# Substitutions in a minibinder against a Flavobacteriaceae monooxygenase

The starting design was a helical minibinder of 69 residues, directed at an antibiotic biosynthesis monooxygenase from Flavobacteriaceae. Every structure and outcome here was computed by a model, with nothing measured in the lab.

Target sequence, possibly a single domain: MIARIWHGKTRIEDYETYTEFIKKTAIPDYSKTTGFVKLSFLRNIKDNEAHFTIITYWKNVEVIKNFAGDDFEKAKYYPEDDDFLLEFEEKVEHFEVFA

Starting binder: QSFEEELAELVRKYERYAEENLSEEDLEEAINGTVEAMAKADGAGDKRLFALWFAVYEALTDVRAKRAQ

Folding the sequences together gives this model.
């Protein structure tokens, strides 16, 4: 099982709006990919910004390629992210879940 | 009983039932049902119903994750 970790941040005023957007948009997108396992949506306010961490769990890397393409370490973004995100993480980290 | 209390009770009931009774195939079917229910709630603008089905979705995907370990 592989964990894929994405980070992002928004203005504080977008804290709730981005939360609602990402849940409504990302869950169907993940769930349509066979081999998606589970997710954790994490958020906090730090340094006067809203910070988000999304952890997704997948059976293996081949499944992740079906979601994110062959260059699977590249972060995947939605068009609406341009309205919210203060920066765009180019690569996301992947970890083997060993326990 | 408050909405939050009813939600927590529902989540525990779904999680226990799924752990004890659902095959891998039936678990996938139940998870897909929650995704559809969330989409319907969103389309209706029903934020409480969306939150209910999201909590059930999380509980069932936790069961899927435990079985995958």
């Amino acid at each position: 099982m592989i964990a894929r970790i994405w980070h992002g941040k928004t203005r504080i005023e977008d804290y709730e709006t981005y939360t609602e957007f990402i849940k409504k948009t990302a869950i169907p997108d993940y769930s349509k990919t066979t081999g998606f396992v589970k997710l954790s949506f994490l958020r906090n306010i730090k340094d006067n910004e809203a910070h988000f961490t999304i952890i997704t769990y997948w059976k293996n890397v081949e499944v992740i390629k079906n979601f994110a393409g062959d260059d699977f370490e590249k972060a995947k973004y939605y068009p609406e992210d341009d309205d919210f995100l203060l920066e765009f993480e180019e690569k996301v980290e992947h970890f083997e879940v060993f326990a | 009983q408050s909405f939050e209390e009813e939600l927590a009770e529902l989540v525990r009931k779904y999680e226990r039932y799924a752990e004890e009774n659902l095959s891998e195939e039936d678990l996938e079917e139940a998870i897909n049902g929650t995704v559809e229910a969330m989409a319907k709630a969103d389309g209706a603008g029903d934020k409480r119903l969306f939150a209910l089905w999201f909590a059930v979705y999380e509980a069932l995907t936790d069961v899927r994750a435990k079985r995958a370990q």

The binder lay with its second and third helices against the target. Along a target helix, binder M38, F50 and F54 covered K23, K24 and I27, while binder D42 and K47 formed salt bridges to K24 and E20, respectively. F54 also reached target F41. Binder Y57 rested on target I27 and L39 and hydrogen-bonded to S31.

At the neighboring target strand, binder T61 and A65 leaned on K38, which paired with binder D62. Binder R64 lay against target V37 and hydrogen-bonded to the backbone of F36 and V37.

## 1. V35L

As a result of V35L, much predicted affinity was lost. The valine, in binder helix 2, had only grazed target P28 and S31. Leucine settled against S31, but binder M38 came off target I27, suggesting that the longer side chain disturbed the packing nearby.

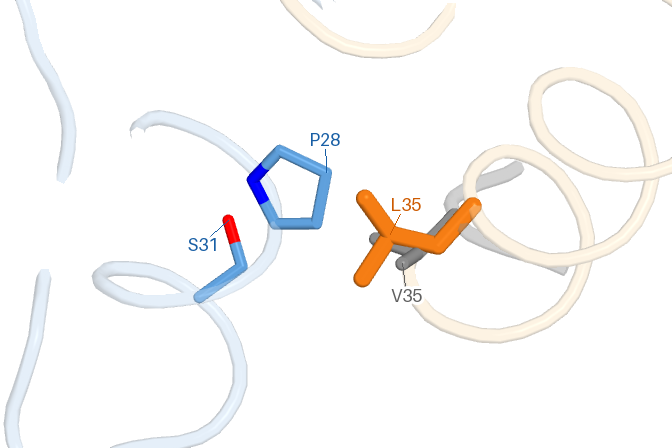
V35L beside target P28 and S31, with the old side chain gray, the new one orange and target residues blue. Throughout, dashed lines are the polar contacts of just the one model drawn; the text counts only contacts that most of the models share.

## 2. A65I

Following A65I, the binder was predicted to bind far more weakly. The alanine in helix 3 had sat against target K38, and with isoleucine the model could not place the binder reliably. There may be too little room beside the strand for a branched side chain.

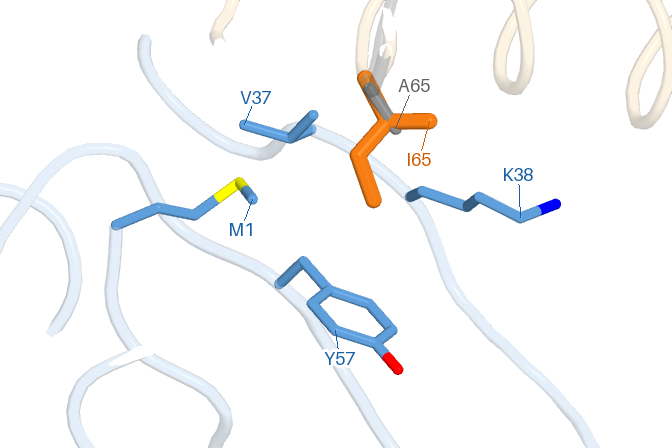
A65I with target M1, V37, K38 and Y57.

## 3. F54Y/Y57I

For F54Y/Y57I, the model expected binding to fall sharply. In helix 3, Y54 kept target K23 and I27 but lost F41. I57 touched target S31, giving up the hydrogen bond and the packing against I27 and L39.

The binder shifted, making new contacts with target S31 and K32 while its M38, K47 and T61 lost their partners. Poorer coverage of the hydrophobic patch may have let it slide, though neither substitution was tested alone.

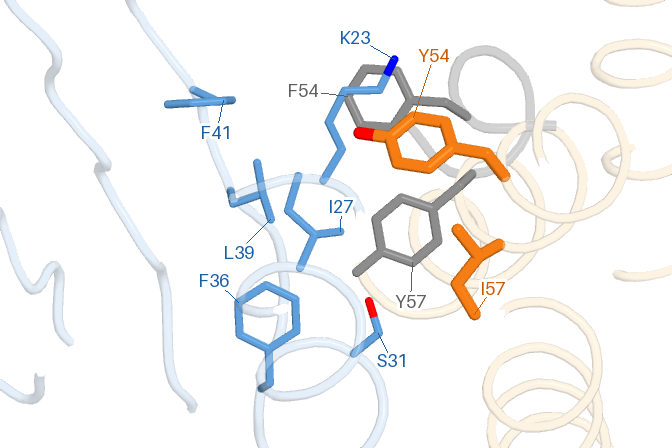
F54Y/Y57I with target K23, I27, S31, F36, L39 and F41.

## 4. F54W/Q69L

F54W/Q69L was, by prediction, a probable impairment. W54 stayed on target K23 and I27 and exchanged F41 for L39. At the binder's tail, leucine rested on target M1, which glutamine had only brushed. The salt bridge from binder K47 to target E20 was lost, and the added hydrophobic surface brought no net benefit.

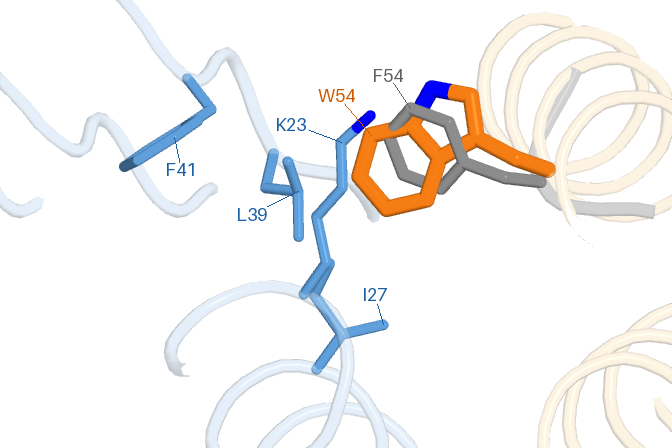
F54W, from F54W/Q69L, with target K23, I27, L39 and F41.

## 5. F54W

In modelled binding, the F54W variant was impaired. Tryptophan retained target K23, I27 and F41 and added L39, so the contacts did not explain the decline. This substitution could, however, account for the previous variant's setback without Q69L. The starting design remained the best design so far.

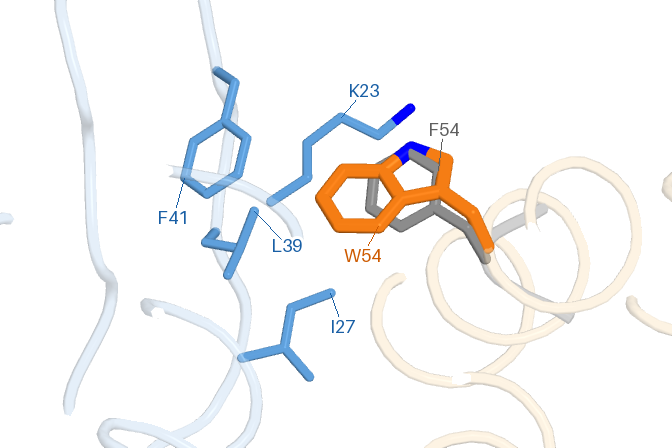
F54W alone with target K23, I27, L39 and F41.

## 6. A39Q/F50W

As a result of A39Q/F50W, predicted affinity was gained. In helix 2, glutamine reached target P28, where alanine had made no lasting contact. In helix 3, tryptophan kept phenylalanine's contacts with target K23 and K24 and extended to I27, although binder F54 left K23.

A broad indole ring can cover both lysine methylenes and an adjacent isoleucine, which may suit this surface. The credit belonged to the pair, and both substitutions were carried forward.

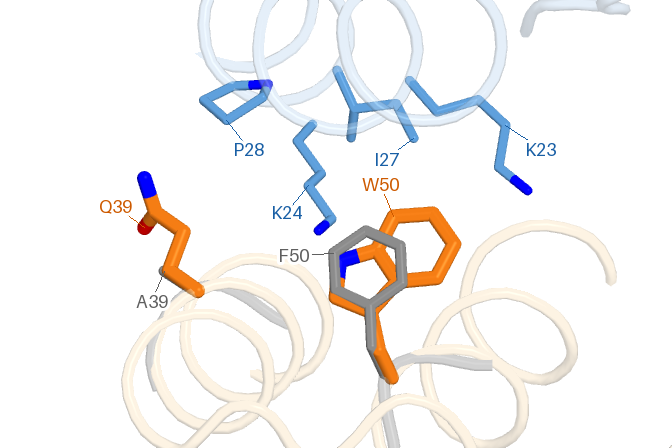
A39Q/F50W with target K23, K24, I27 and P28.

## 7. T61Y/R64V

Following T61Y/R64V, computed binding was far weaker than for the best design so far, and no dependable arrangement of the complex emerged. Valine's side chain cannot replace arginine's hydrogen bonds to the backbone of target F36 and V37. Tyrosine also added bulk where threonine had fitted against target K38. Either change could have unseated helix 3 from the strand.

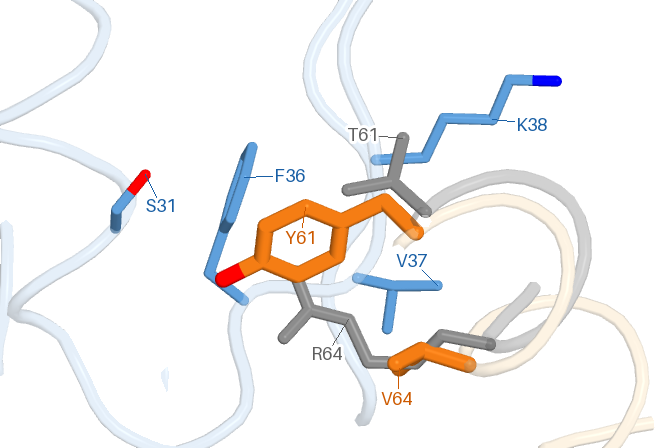
T61Y/R64V with target S31, F36, V37 and K38.

## 8. K47N/Y57T

For K47N/Y57T, the model expected a steep fall in binding and left the binder's position uncertain. Binder K47 no longer had a persistent partner in the best design so far, whereas Y57 lay on target I27 and hydrogen-bonded to S31. Replacing that long aromatic side chain with a short one therefore seemed the likelier cause.

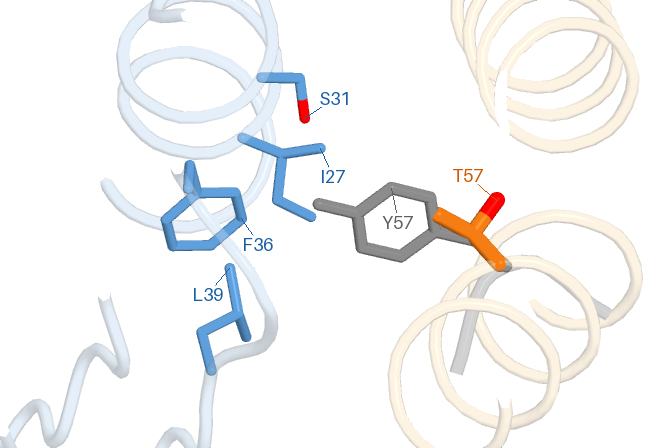
Y57T, laid onto the earlier design's pose, with target I27, S31, F36 and L39.

## 9. W50Q

W50Q was a probable large impairment in the model. Tryptophan had spanned target K23, K24 and I27, but glutamine merely skimmed E20. Binder M38 also lost target I27, and binder F54 lost target F41. This single substitution suggested that a broad nonpolar face at position 50 both covered the target helix and steadied the surrounding interface.

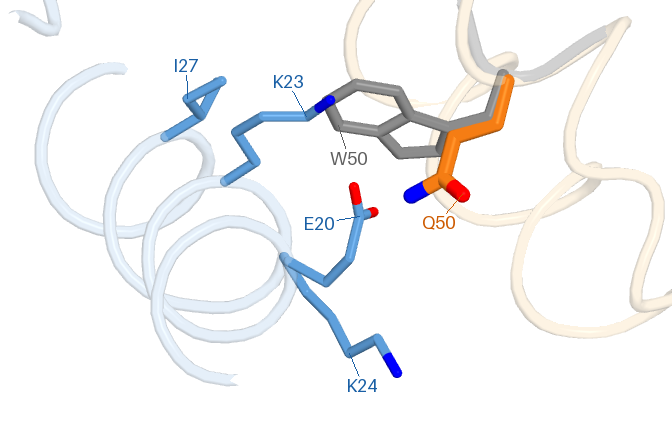
W50Q with target E20, K23, K24 and I27.

## 10. K47S

In predicted binding, the K47S variant was essentially unchanged. Neither side chain at this helix 3 position held a regular target contact, although binder F54 slipped off target F41. The lysine that originally paired with target E20 appeared dispensable by this stage. The substitution was not kept.

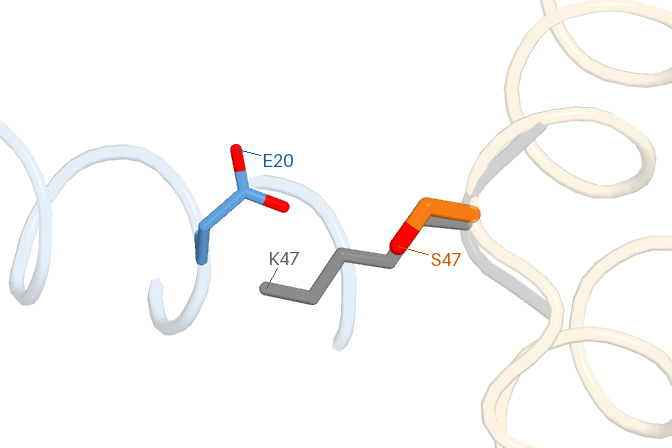
K47S with target E20.

## 11. V11K

As a result of V11K, the binder gained predicted affinity. Position 11 lay in helix 1, where neither valine nor lysine engaged the target, and the only contact change was binder F54 leaving target F41. The contacts offered no explanation, though an effect on the binder's own fold or charge was possible. V11K was carried forward with A39Q/F50W.

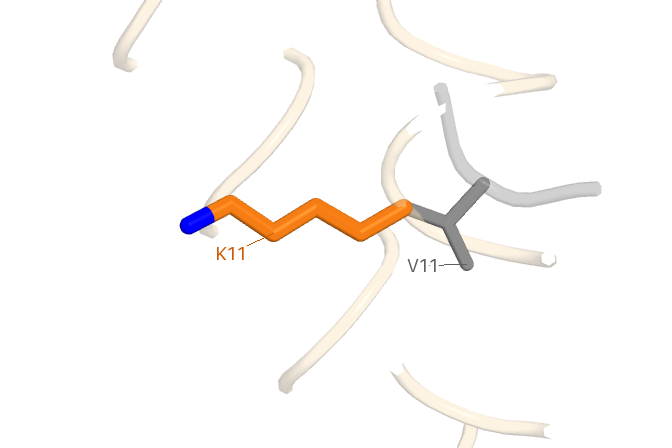
V11K, with no target residue near enough to be drawn.

## 12. V35I/W50F

Following V35I/W50F, the binder was expected to bind much more weakly. Valine had by now been resting on target P28, while isoleucine only glanced off I27, P28 and S31. Phenylalanine kept target K23 and K24 but fell short of I27.

Binder F54 regained target K23 and F41, and binder K47 its salt bridge to E20, without rescuing the variant. Close packing around target I27 and P28 seemed to matter more.

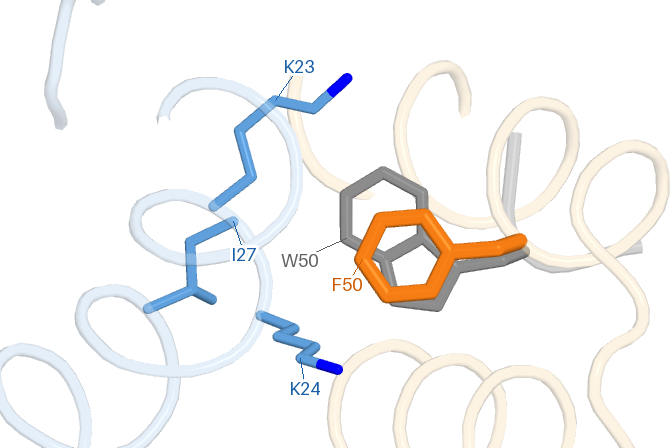
W50F with target K23, K24 and I27.

## 13. E24D/F54N

For E24D/F54N, the model expected binding to fall. Binder position 24, in helix 2, made no sustained target contact with either acid. F54 had lain against target I27, whereas asparagine made only faint contact with K23 and I27. The lost nonpolar cover was the more plausible cause, although an indirect effect of E24D could not be excluded.

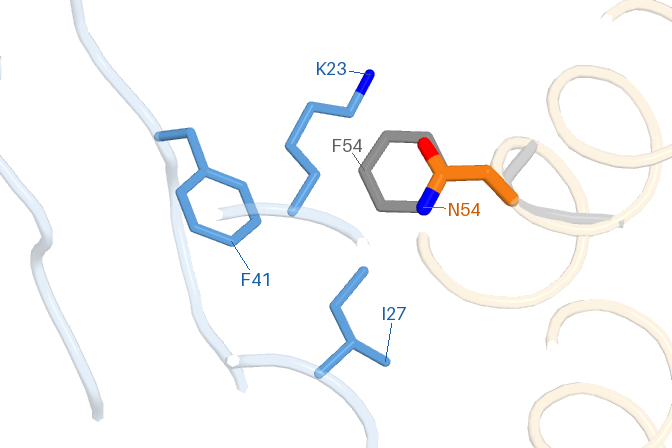
F54N with target K23, I27 and F41.

## 14. D42A/F54H

D42A/F54H was computed to be a probable severe impairment. Alanine in helix 2 still touched target K24 but could not form aspartate's salt bridge. Histidine, smaller and more polar than phenylalanine, scarcely reached target I27. The drop was larger than with E24D/F54N, which was consistent with a useful salt bridge but did not isolate its contribution.

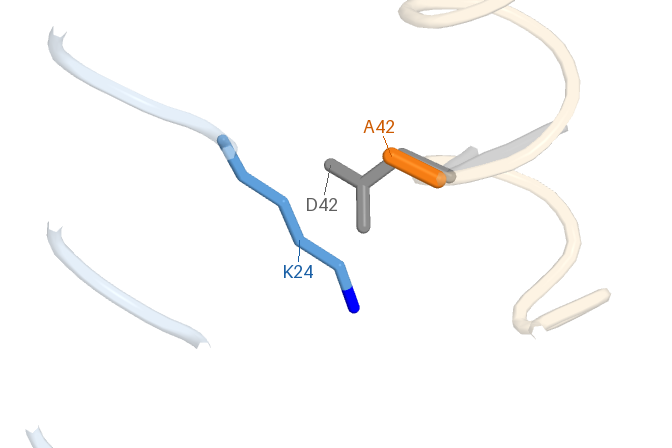
D42A with target K24.

## 15. Y57F/A68L

In modelled binding, the Y57F/A68L variant was improved. Without the hydroxyl, the ring at 57 gave up its hydrogen bond to target S31 and lay against L39 as well as I27. Near the end of helix 3, leucine reached target V37 and K59, where alanine had only brushed M1.

Better nonpolar packing at either site could have outweighed the hydrogen bond. Both substitutions joined the best design so far.

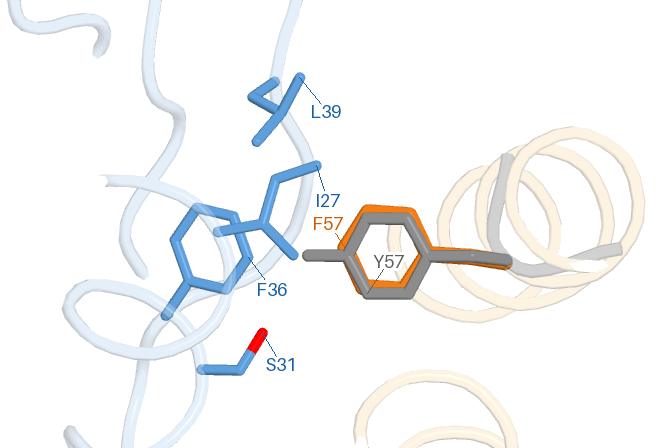
Y57F with target I27, S31, F36 and L39.

## 16. L68E

As a result of L68E, predicted affinity was neither gained nor lost to any clear degree. Glutamate preserved the packing against target V37 and K59 and added a salt bridge to K59. The cost of partly desolvating the charges may have offset their attraction. Leucine was retained.

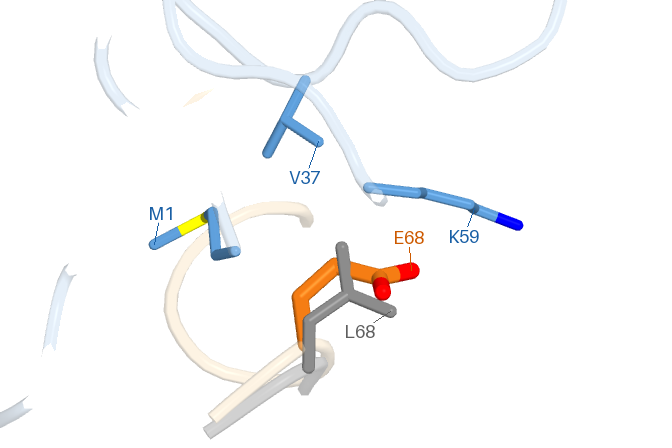
L68E with target M1, V37 and K59.

## 17. V35T/F57Y

Following V35T/F57Y, the binder was predicted to bind more weakly. Valine had fitted against target P28 and S31, while threonine, similar in shape but polar, only grazed S31. Tyrosine recovered the hydrogen bond to target S31 and lost L39. Each substitution introduced a hydroxyl and reduced packing, suggesting that this region preferred nonpolar partners.

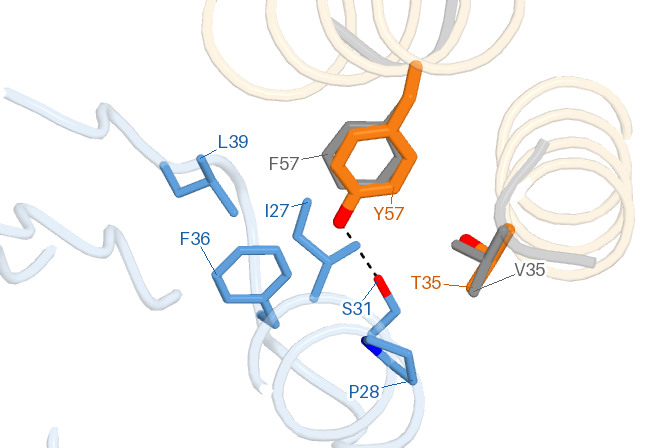
V35T/F57Y with target I27, P28, S31, F36 and L39.

## 18. F57M/R64K

For F57M/R64K, the model expected binding to fall a long way and found no convincing placement. Methionine kept the hydrophobic character but lacked the flat ring that had covered target I27 and L39. Lysine kept the charge but lacked the forked guanidinium group suited to the backbone of target F36 and V37. Shape probably mattered at one or both positions.

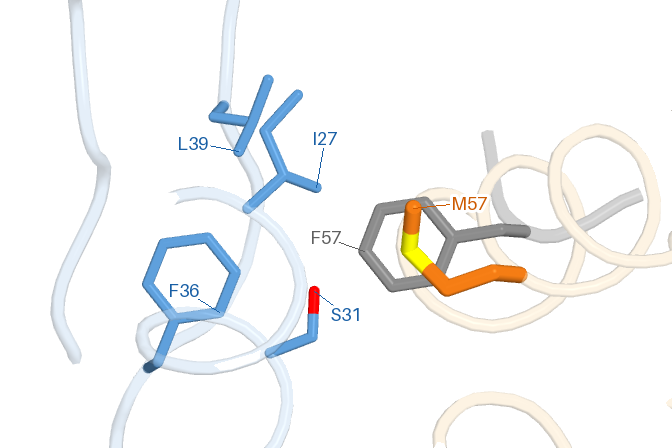
F57M with target I27, S31, F36 and L39.

## 19. F57G/L68F

F57G/L68F was a probable major impairment according to the model, which could not settle on a bound arrangement. Glycine removed the side chain covering target I27 and L39 and may also have weakened helix 3. Phenylalanine added bulk where leucine had met target V37 and K59, but its share of the effect was unknown.

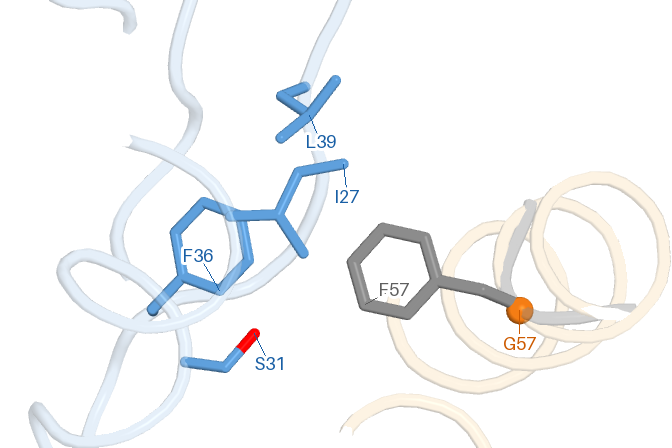
F57G, laid onto the earlier design's pose, with target I27, S31, F36 and L39.

## The best design and what the target wants

The best design overall carried V11K/A39Q/F50W/Y57F/A68L. Its interface was modelled with confidence, and its predicted binding was far better than that of the starting design.

Final binder: QSFEEELAELKRKYERYAEENLSEEDLEEAINGTVEAMQKADGAGDKRLWALWFAVFEALTDVRAKRLQ

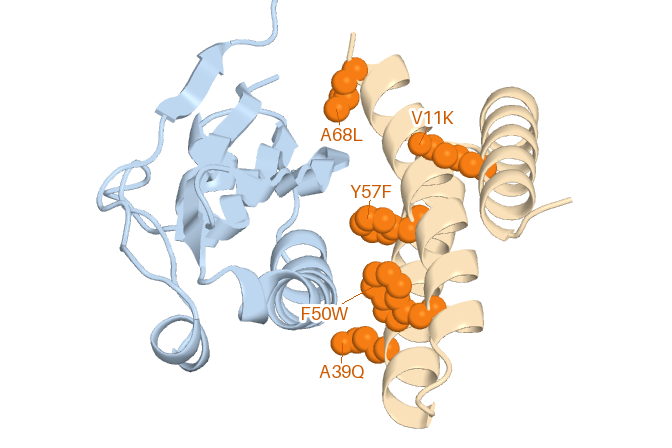
The final complex, with the target pale blue, the binder pale orange and the side chains that differ from the start as orange spheres.

The predictions favored nonpolar cover centered on target I27, supplied by binder M38, W50, F54 and F57. Position 50 did best with a broad tryptophan, while phenylalanine at 54 outperformed the larger tryptophan. At 57, phenylalanine reached target L39, and every variant without an aromatic ring there fared far worse, though each carried a second substitution. Around this patch, the favored design placed a compact V35 and a longer Q39 against target P28, and an acidic D42 against target K24.

Along the target strand, the predictions favored keeping binder R64 for the backbone of F36 and V37, with small T61 and A65 and acidic D62 around target K38. Binder position 68 accepted leucine or glutamate against target V37 and K59. Away from the interface, lysine at binder position 11 helped for reasons that remained unclear.

The predictions argued against extra bulk at binder positions 35 and 65 and against polar replacements for the aromatic residues. They also gave no support for trading nonpolar packing for an added hydrogen bond or salt bridge.